# Nanobody substitutions against a DUF2508 family protein

The target is a DUF2508 family protein from Eubacteriales.

Target sequence: MMEHTDANKHVLKLSEEKQHEHLLDEIKEVSRLLACNRQWFELESNQDMIEACIYEDRALQARYRHLLDVAKQQGIAVPPFETYF

Starting nanobody, numbered sequentially: QVQLVETGGGLVQPGGSLRLSCAASGFTFRIYRWGWARQVPGKGLEWVSYIFSDGRTYYQDSVKGRFTISRDNAKSTVYLQMNSLKPEDTAVYYCATMYIDRRTRYAGISWGQGTQVTVSS

Predicted starting complex, target first:
Amino acid sequence: MMEHTDANKHVLKLSEEKQHEHLLDEIKEVSRLLACNRQWFELESNQDMIEACIYEDRALQARYRHLLDVAKQQGIAVPPFETYF
Amino acid sequence: QVQLVETGGGLVQPGGSLRLSCAASGFTFRIYRWGWARQVPGKGLEWVSYIFSDGRTYYQDSVKGRFTISRDNAKSTVYLQMNSLKPEDTAVYYCATMYIDRRTRYAGISWGQGTQVTVSS
């Protein structure tokens, strides 16, 4: 028969897996936002708006580095960058 | 994929006003950035204004103080209020989004078909 302790471990394991999946989803999202921001940037040269895209690129890169650091600290493998970059 | 439909273009006299609208539709997308670009005849495409999902707004210098971008999330619509219009504002105005597909996490850019704005006497 399943014990109360086993049920609690099952719930905790699912919560950890949910958190890891969320982190990986966030990393995927940021890497694709970086690619799209660079496409957005390339639509216009010498525009005042180019500066805004540069700031956003720097912000996304900083967020990306932070997320990768979190993944490293938690021992989470990040998928190959082929589809992210 | 997000579909975008612009309305509100037309012919207006210098000093007049127009309000452009862009309605977005599509299944399970999150819009990260929403903007307006324009193409003056014989010239390249240029960004006019855009708004981020967090409310940050940006304007090119030539339209600051005259144009206002705003967003109605309940209607999935972005607006460009254009006041004090000048002949050099004559262009085809395109609505564009940078979006994220919530299922695949693919990020992409979608464009509307454009709406003509003509400022002439």

All structures and binding changes here were computed, and none was measured.

## CDR2

Step 1 was F52Y. The starting design had no reliable pose, so F52 had no assignable contacts. The substitution was predicted to weaken binding and was dropped. The variant could not be placed reliably either, leaving the cause unclear.

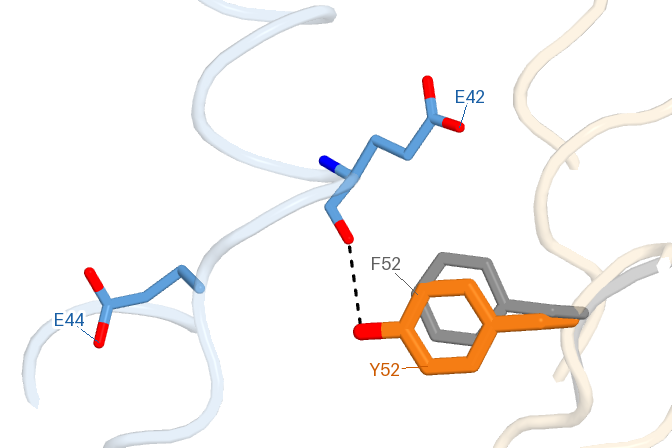
F52Y near target E42 and E44, with the old binder overlaid on the new pose (old side chain gray, new orange, target residues blue). Throughout, dashed lines are the polar contacts of just the one model drawn; only those that persist from model to model count as bonds in the text.

Step 2 was Y50V, where the tyrosine likewise had no known partners. The variant was predicted to bind far more strongly and became the working design. A credible pose emerged with V50 against target W40, suggesting that a compact hydrophobic side chain let the binder settle around that indole ring.

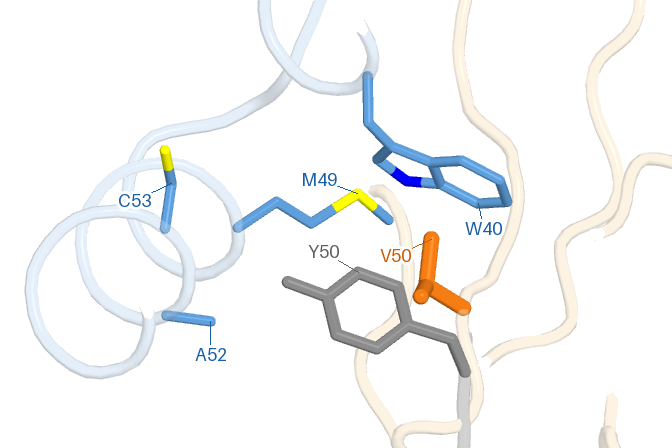
Y50V with target W40, M49, A52 and C53.

## CDR1 and CDR3 around target W40

Step 3 was R33L. Binder R33 lay against target W40, hydrogen-bonded to target N37 and formed a salt bridge with target E56. With leucine there, predicted binding was severely compromised. No dependable pose remained, perhaps because leucine offered hydrophobic surface without arginine's reach or polar bonds.

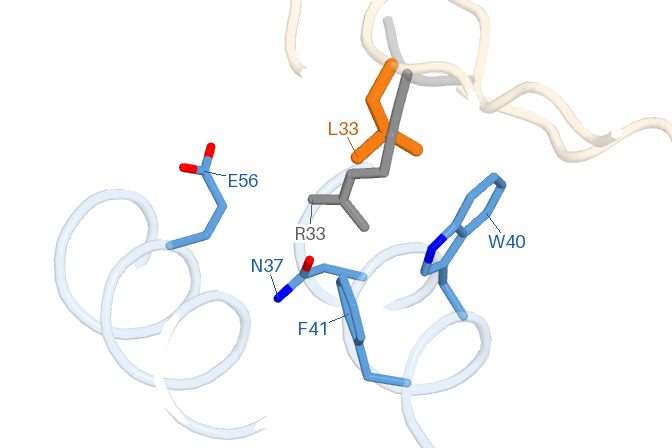
R33L with target N37, W40, F41 and E56.

Step 4, M98R, replaced a CDR3 methionine nestled against target L33, C36 and W40. Predicted affinity fell sharply. The pose became uncertain, plausibly because burying a charge in this nonpolar patch was costly.

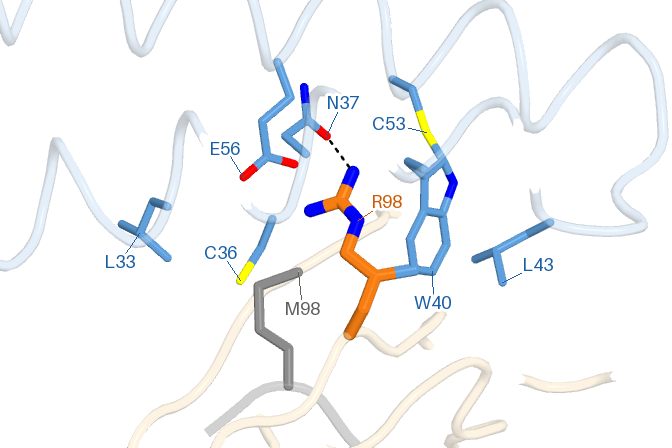
M98R with target L33, C36, N37 and W40.

Step 5 combined R30I/R33L/T97N. Binder R30 paired with target E29, R33 met target N37, W40 and E56, and T97 grazed target W40. The predicted effect on binding was strongly unfavorable, and the pose was lost. R33L had done as much alone, so the other two could not be judged.

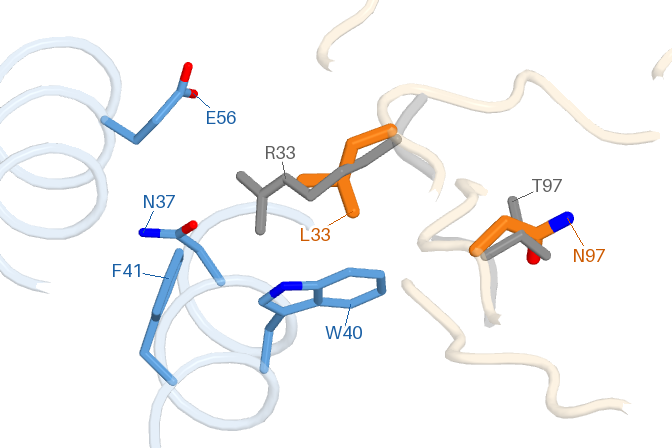
R33L and T97N overlaid on the earlier pose, near target N37, W40 and E56.

Step 6, R33W, put an aromatic ring in place of the arginine touching target N37, W40 and E56. It was predicted to weaken binding greatly, and no clear pose survived. Together with leucine, this suggested that the site needed a flexible hydrogen-bond donor more than hydrophobic bulk.

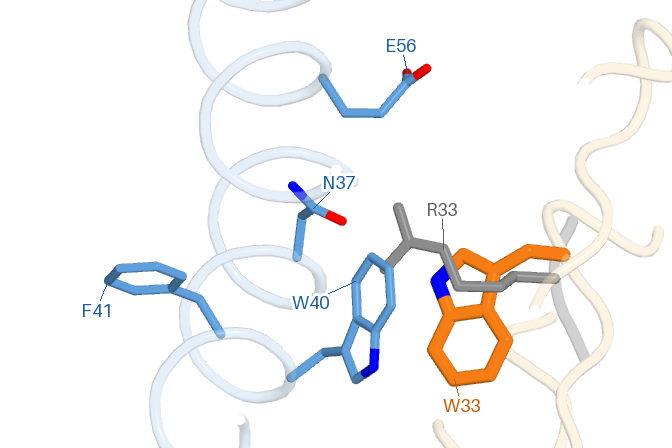
R33W with target N37, W40, F41 and E56.

## The CDR3 loop and the CDR2 flank

Step 7 was Y106D, at a CDR3 tyrosine resting on target R32. The variant was predicted to bind more strongly and became the working design. Aspartate kept that contact and added a salt bridge to the same arginine, so charge pairing probably explained the gain.

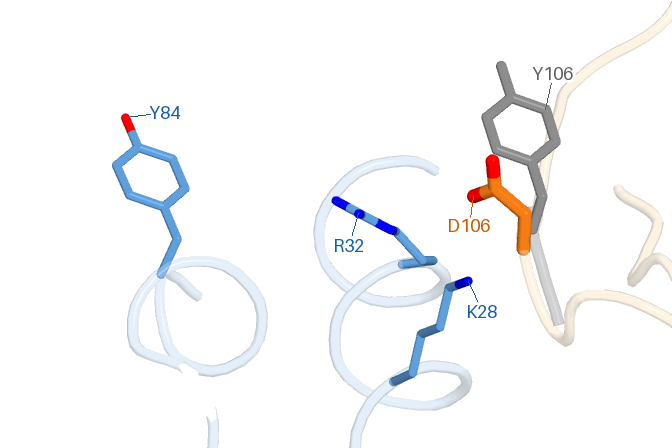
Y106D with target K28, R32 and Y84.

Step 8 was F52R/T97M/R105P. Binder F52 covered target A52 and E56, T97 brushed target W40, and R105 touched target D25 while pairing with target E29. Binding would probably be badly compromised by this set. No trustworthy pose remained. Losing the ring, losing the salt bridge or constraining the loop with proline could each have contributed.

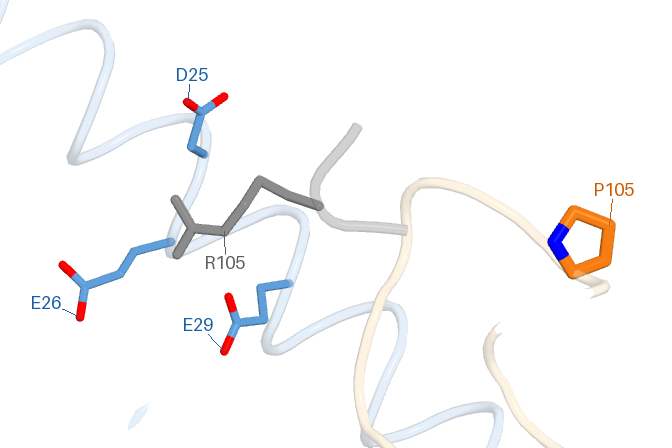
R105P overlaid on the earlier pose, near target D25, E26 and E29.

Step 9 was S53V/Y58W/G108E. Binder S53 had no consistent partner, Y58 lay across target D48, M49 and A52, and G108 skimmed target C36. Predicted affinity slipped. V53 and E108 made only glancing contacts, while W58 traded target A52 for N46. Binder V50 gained target M49, but Y59 and D61 lost their hydrogen bonds to target N46. The larger ring may have disturbed this edge, though it was not tested alone.

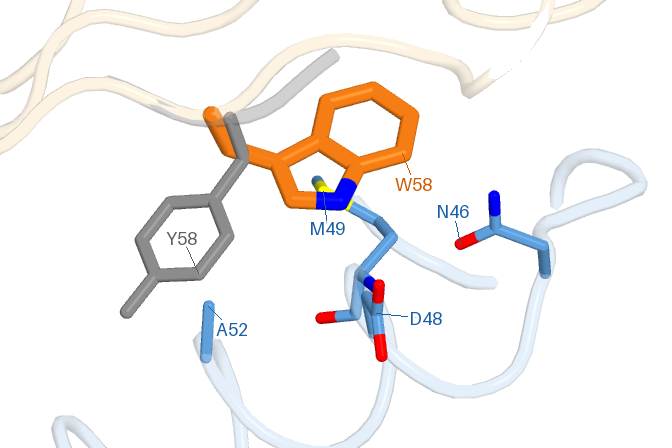
Y58W with target N46, D48, M49 and A52.

Step 10 returned to F52Y, now with the phenylalanine seated on target A52 and E56. The predicted effect was strongly unfavorable. Tyrosine only brushed those residues and target F41, and binder W47 exchanged its backbone hydrogen bond to target E44 for a packing contact. The added hydroxyl may have shifted the binder out of register.

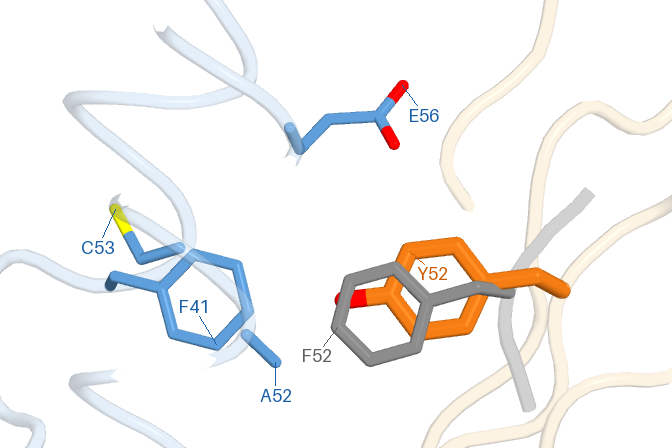
F52Y with target F41, A52, C53 and E56.

Step 11 was M98R/D106N/A107G. Binder M98 contacted target L33, C36 and W40, D106 paired with target R32, and A107 sat against target R32 and L33. The combination was predicted to weaken binding greatly, and the pose became unreliable. M98R alone had behaved similarly, masking any cost of removing the charge or the methyl group.

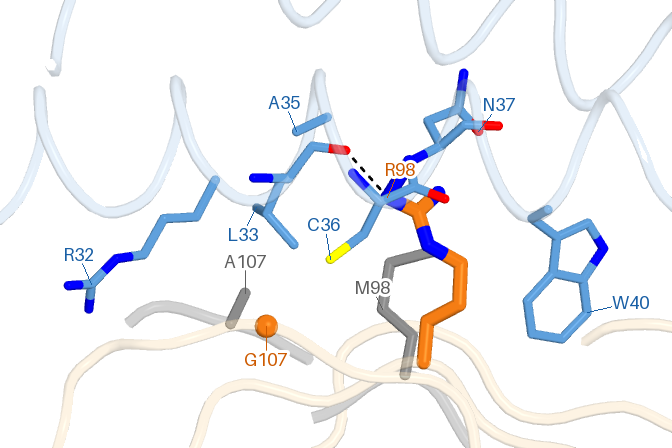
M98R and A107G with target R32, L33, C36 and W40.

Step 12, F52W, enlarged the ring lying over target A52 and E56. The variant was predicted to bind much less strongly than the working design. Tryptophan hydrogen-bonded to target E56 but gave up the close packing, and binder D61 lost its bond to target N46. As with tyrosine, a larger, more polar ring seemed to fit poorly.

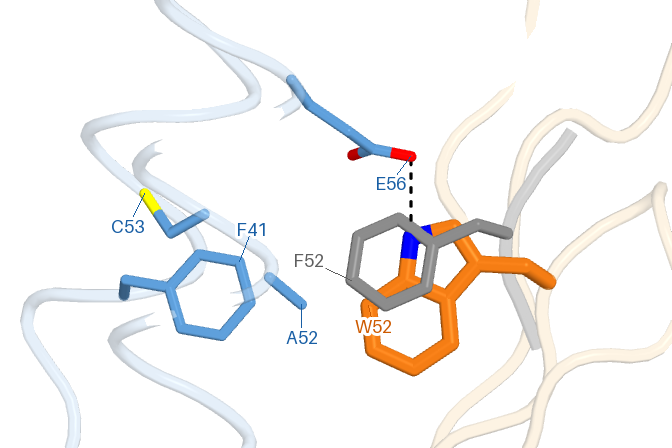
F52W with target F41, A52, C53 and E56.

Step 13 was V50Y/I100T/D106Y. Binder V50 touched target W40, I100 lay on target E29 and L33, and D106 paired with target R32. Binding would probably be compromised by these changes. Y50 kept target W40, reached M49 and C53, and hydrogen-bonded to S45, while T100 kept its partners. However, Y106 hardly met target R32, and binder R30 and R33 lost their salt bridges. The extra contacts apparently did not repay those losses.

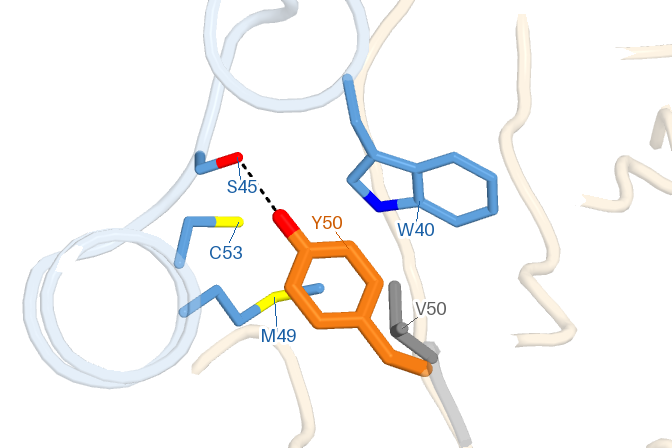
V50Y with target W40, S45, M49 and C53.

## The central hydrophobic patch and its rim

Step 14 was F29I/M98I/G108M. Binder F29 had no lasting target contact, M98 met target L33, C36 and W40, and G108 grazed target C36. Predicted affinity climbed, and this became the working design. I29 still had no steady partner, I98 kept target C36 and W40, and M108 remained marginal. Binder A107 gained a backbone hydrogen bond to target R32, while binder R33 lost its salt bridge to target E56. CDR3 may have seated better, but no single substitution could be credited.

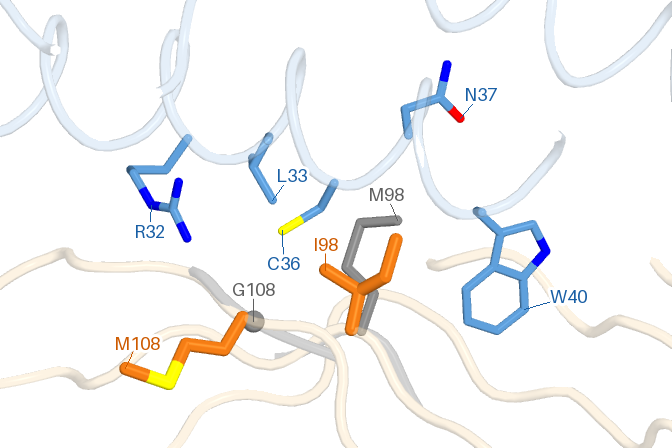
M98I and G108M with target R32, L33, C36 and W40.

Step 15 was R56G/Y58S/R105Q. Binder R56 paired with target E56, Y58 covered target D48, M49 and A52, and R105 lay along target D25 and E29, pairing with the latter. The predicted effect was unfavorable. G56 lost contact, S58 only skimmed target D48 and M49, and Q105 kept just target D25. Two missing salt bridges and reduced aromatic packing probably shared the blame.

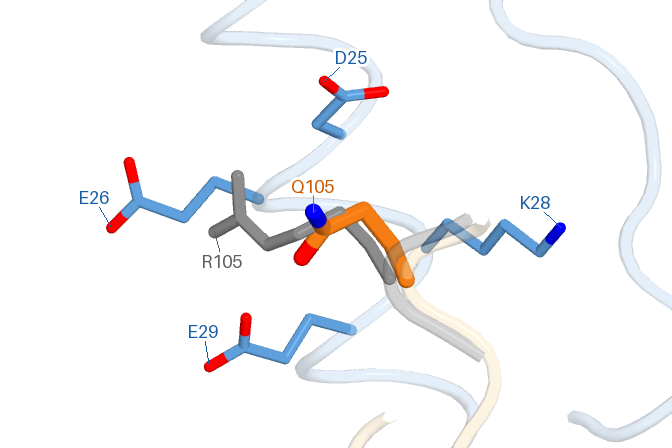
R105Q with target D25, E26, K28 and E29.

Step 16, G35W, replaced a glycine that lightly touched target W40. It was predicted to weaken binding greatly. W35 pressed against that ring, and binder R33 regained its salt bridge. But binder L45 and W47 lost target L43, and W47 lost its hydrogen bond to the target W40 backbone. The bulk probably pried the framework away.

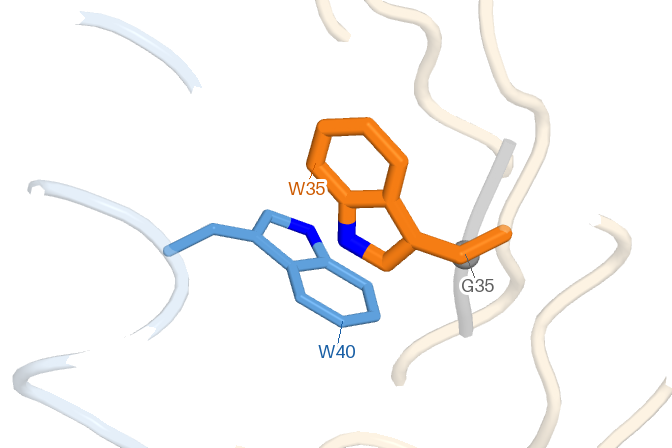
G35W with target W40.

Step 17 was R30L/Y32K/A96Y. Binder R30 paired with target E29, Y32 rested on target L33 and hydrogen-bonded to target E56, and A96 abutted target W40. The variant was predicted to bind far less strongly and had no convincing pose. Lost CDR1 contacts and crowding at position 96 were both plausible causes.

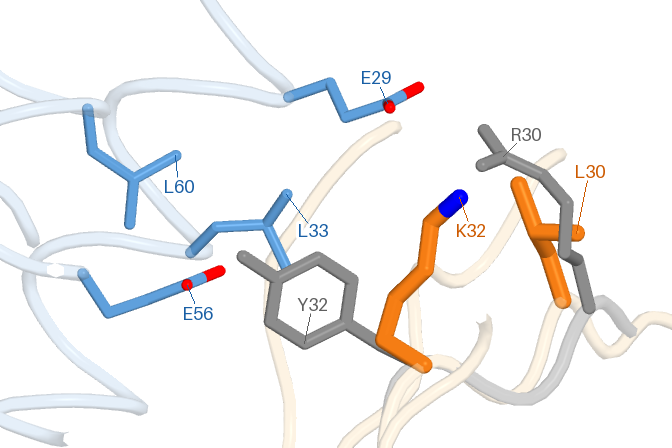
Y32K and R30L overlaid on the earlier pose, near target E29, L33, E56 and L60.

## The whole interface

The best design came from step 14 and carried F29I/Y50V/M98I/Y106D/G108M. It had a confidently modelled interface and was predicted to bind far more strongly than the start.

Final sequence: QVQLVETGGGLVQPGGSLRLSCAASGFTIRIYRWGWARQVPGKGLEWVSVIFSDGRTYYQDSVKGRFTISRDNAKSTVYLQMNSLKPEDTAVYYCATIYIDRRTRDAMISWGQGTQVTVSS

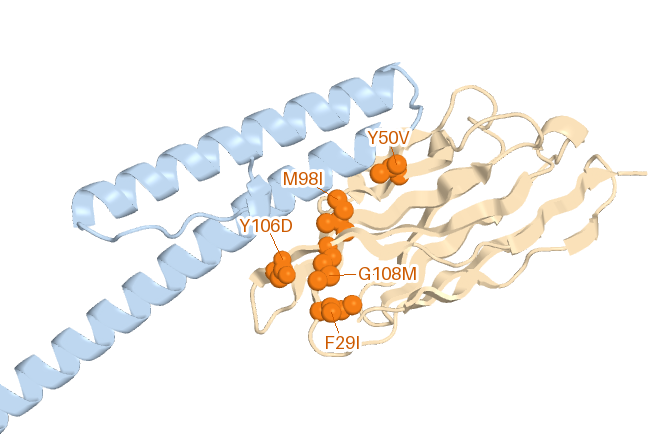
The final complex, with the target pale blue, the binder pale orange and side chains differing from the start as orange spheres.

The predictions favored a close, mostly nonpolar fit around target W40, supplied by binder W47, V50, A96, I98 and I109, with G35 leaving room. Binder R33 also lay against that ring and hydrogen-bonded to target N37, while its salt bridge appeared dispensable. Binder F52 suited target A52 and E56, Y58 covered target M49, and framework L45, W47 and W111 gathered around target L43.

Around that core, the predictions favored complementary charges: binder D106 against target R32, R30 and R105 against target E29, and R56 against target E56. Only D106 was tested singly. They disfavored leucine or tryptophan at binder position 33, a large ring at 35, tyrosine at 50, tyrosine or tryptophan at 52, and arginine at 98. A new local contact was a poor trade when it came with losses elsewhere in the interface.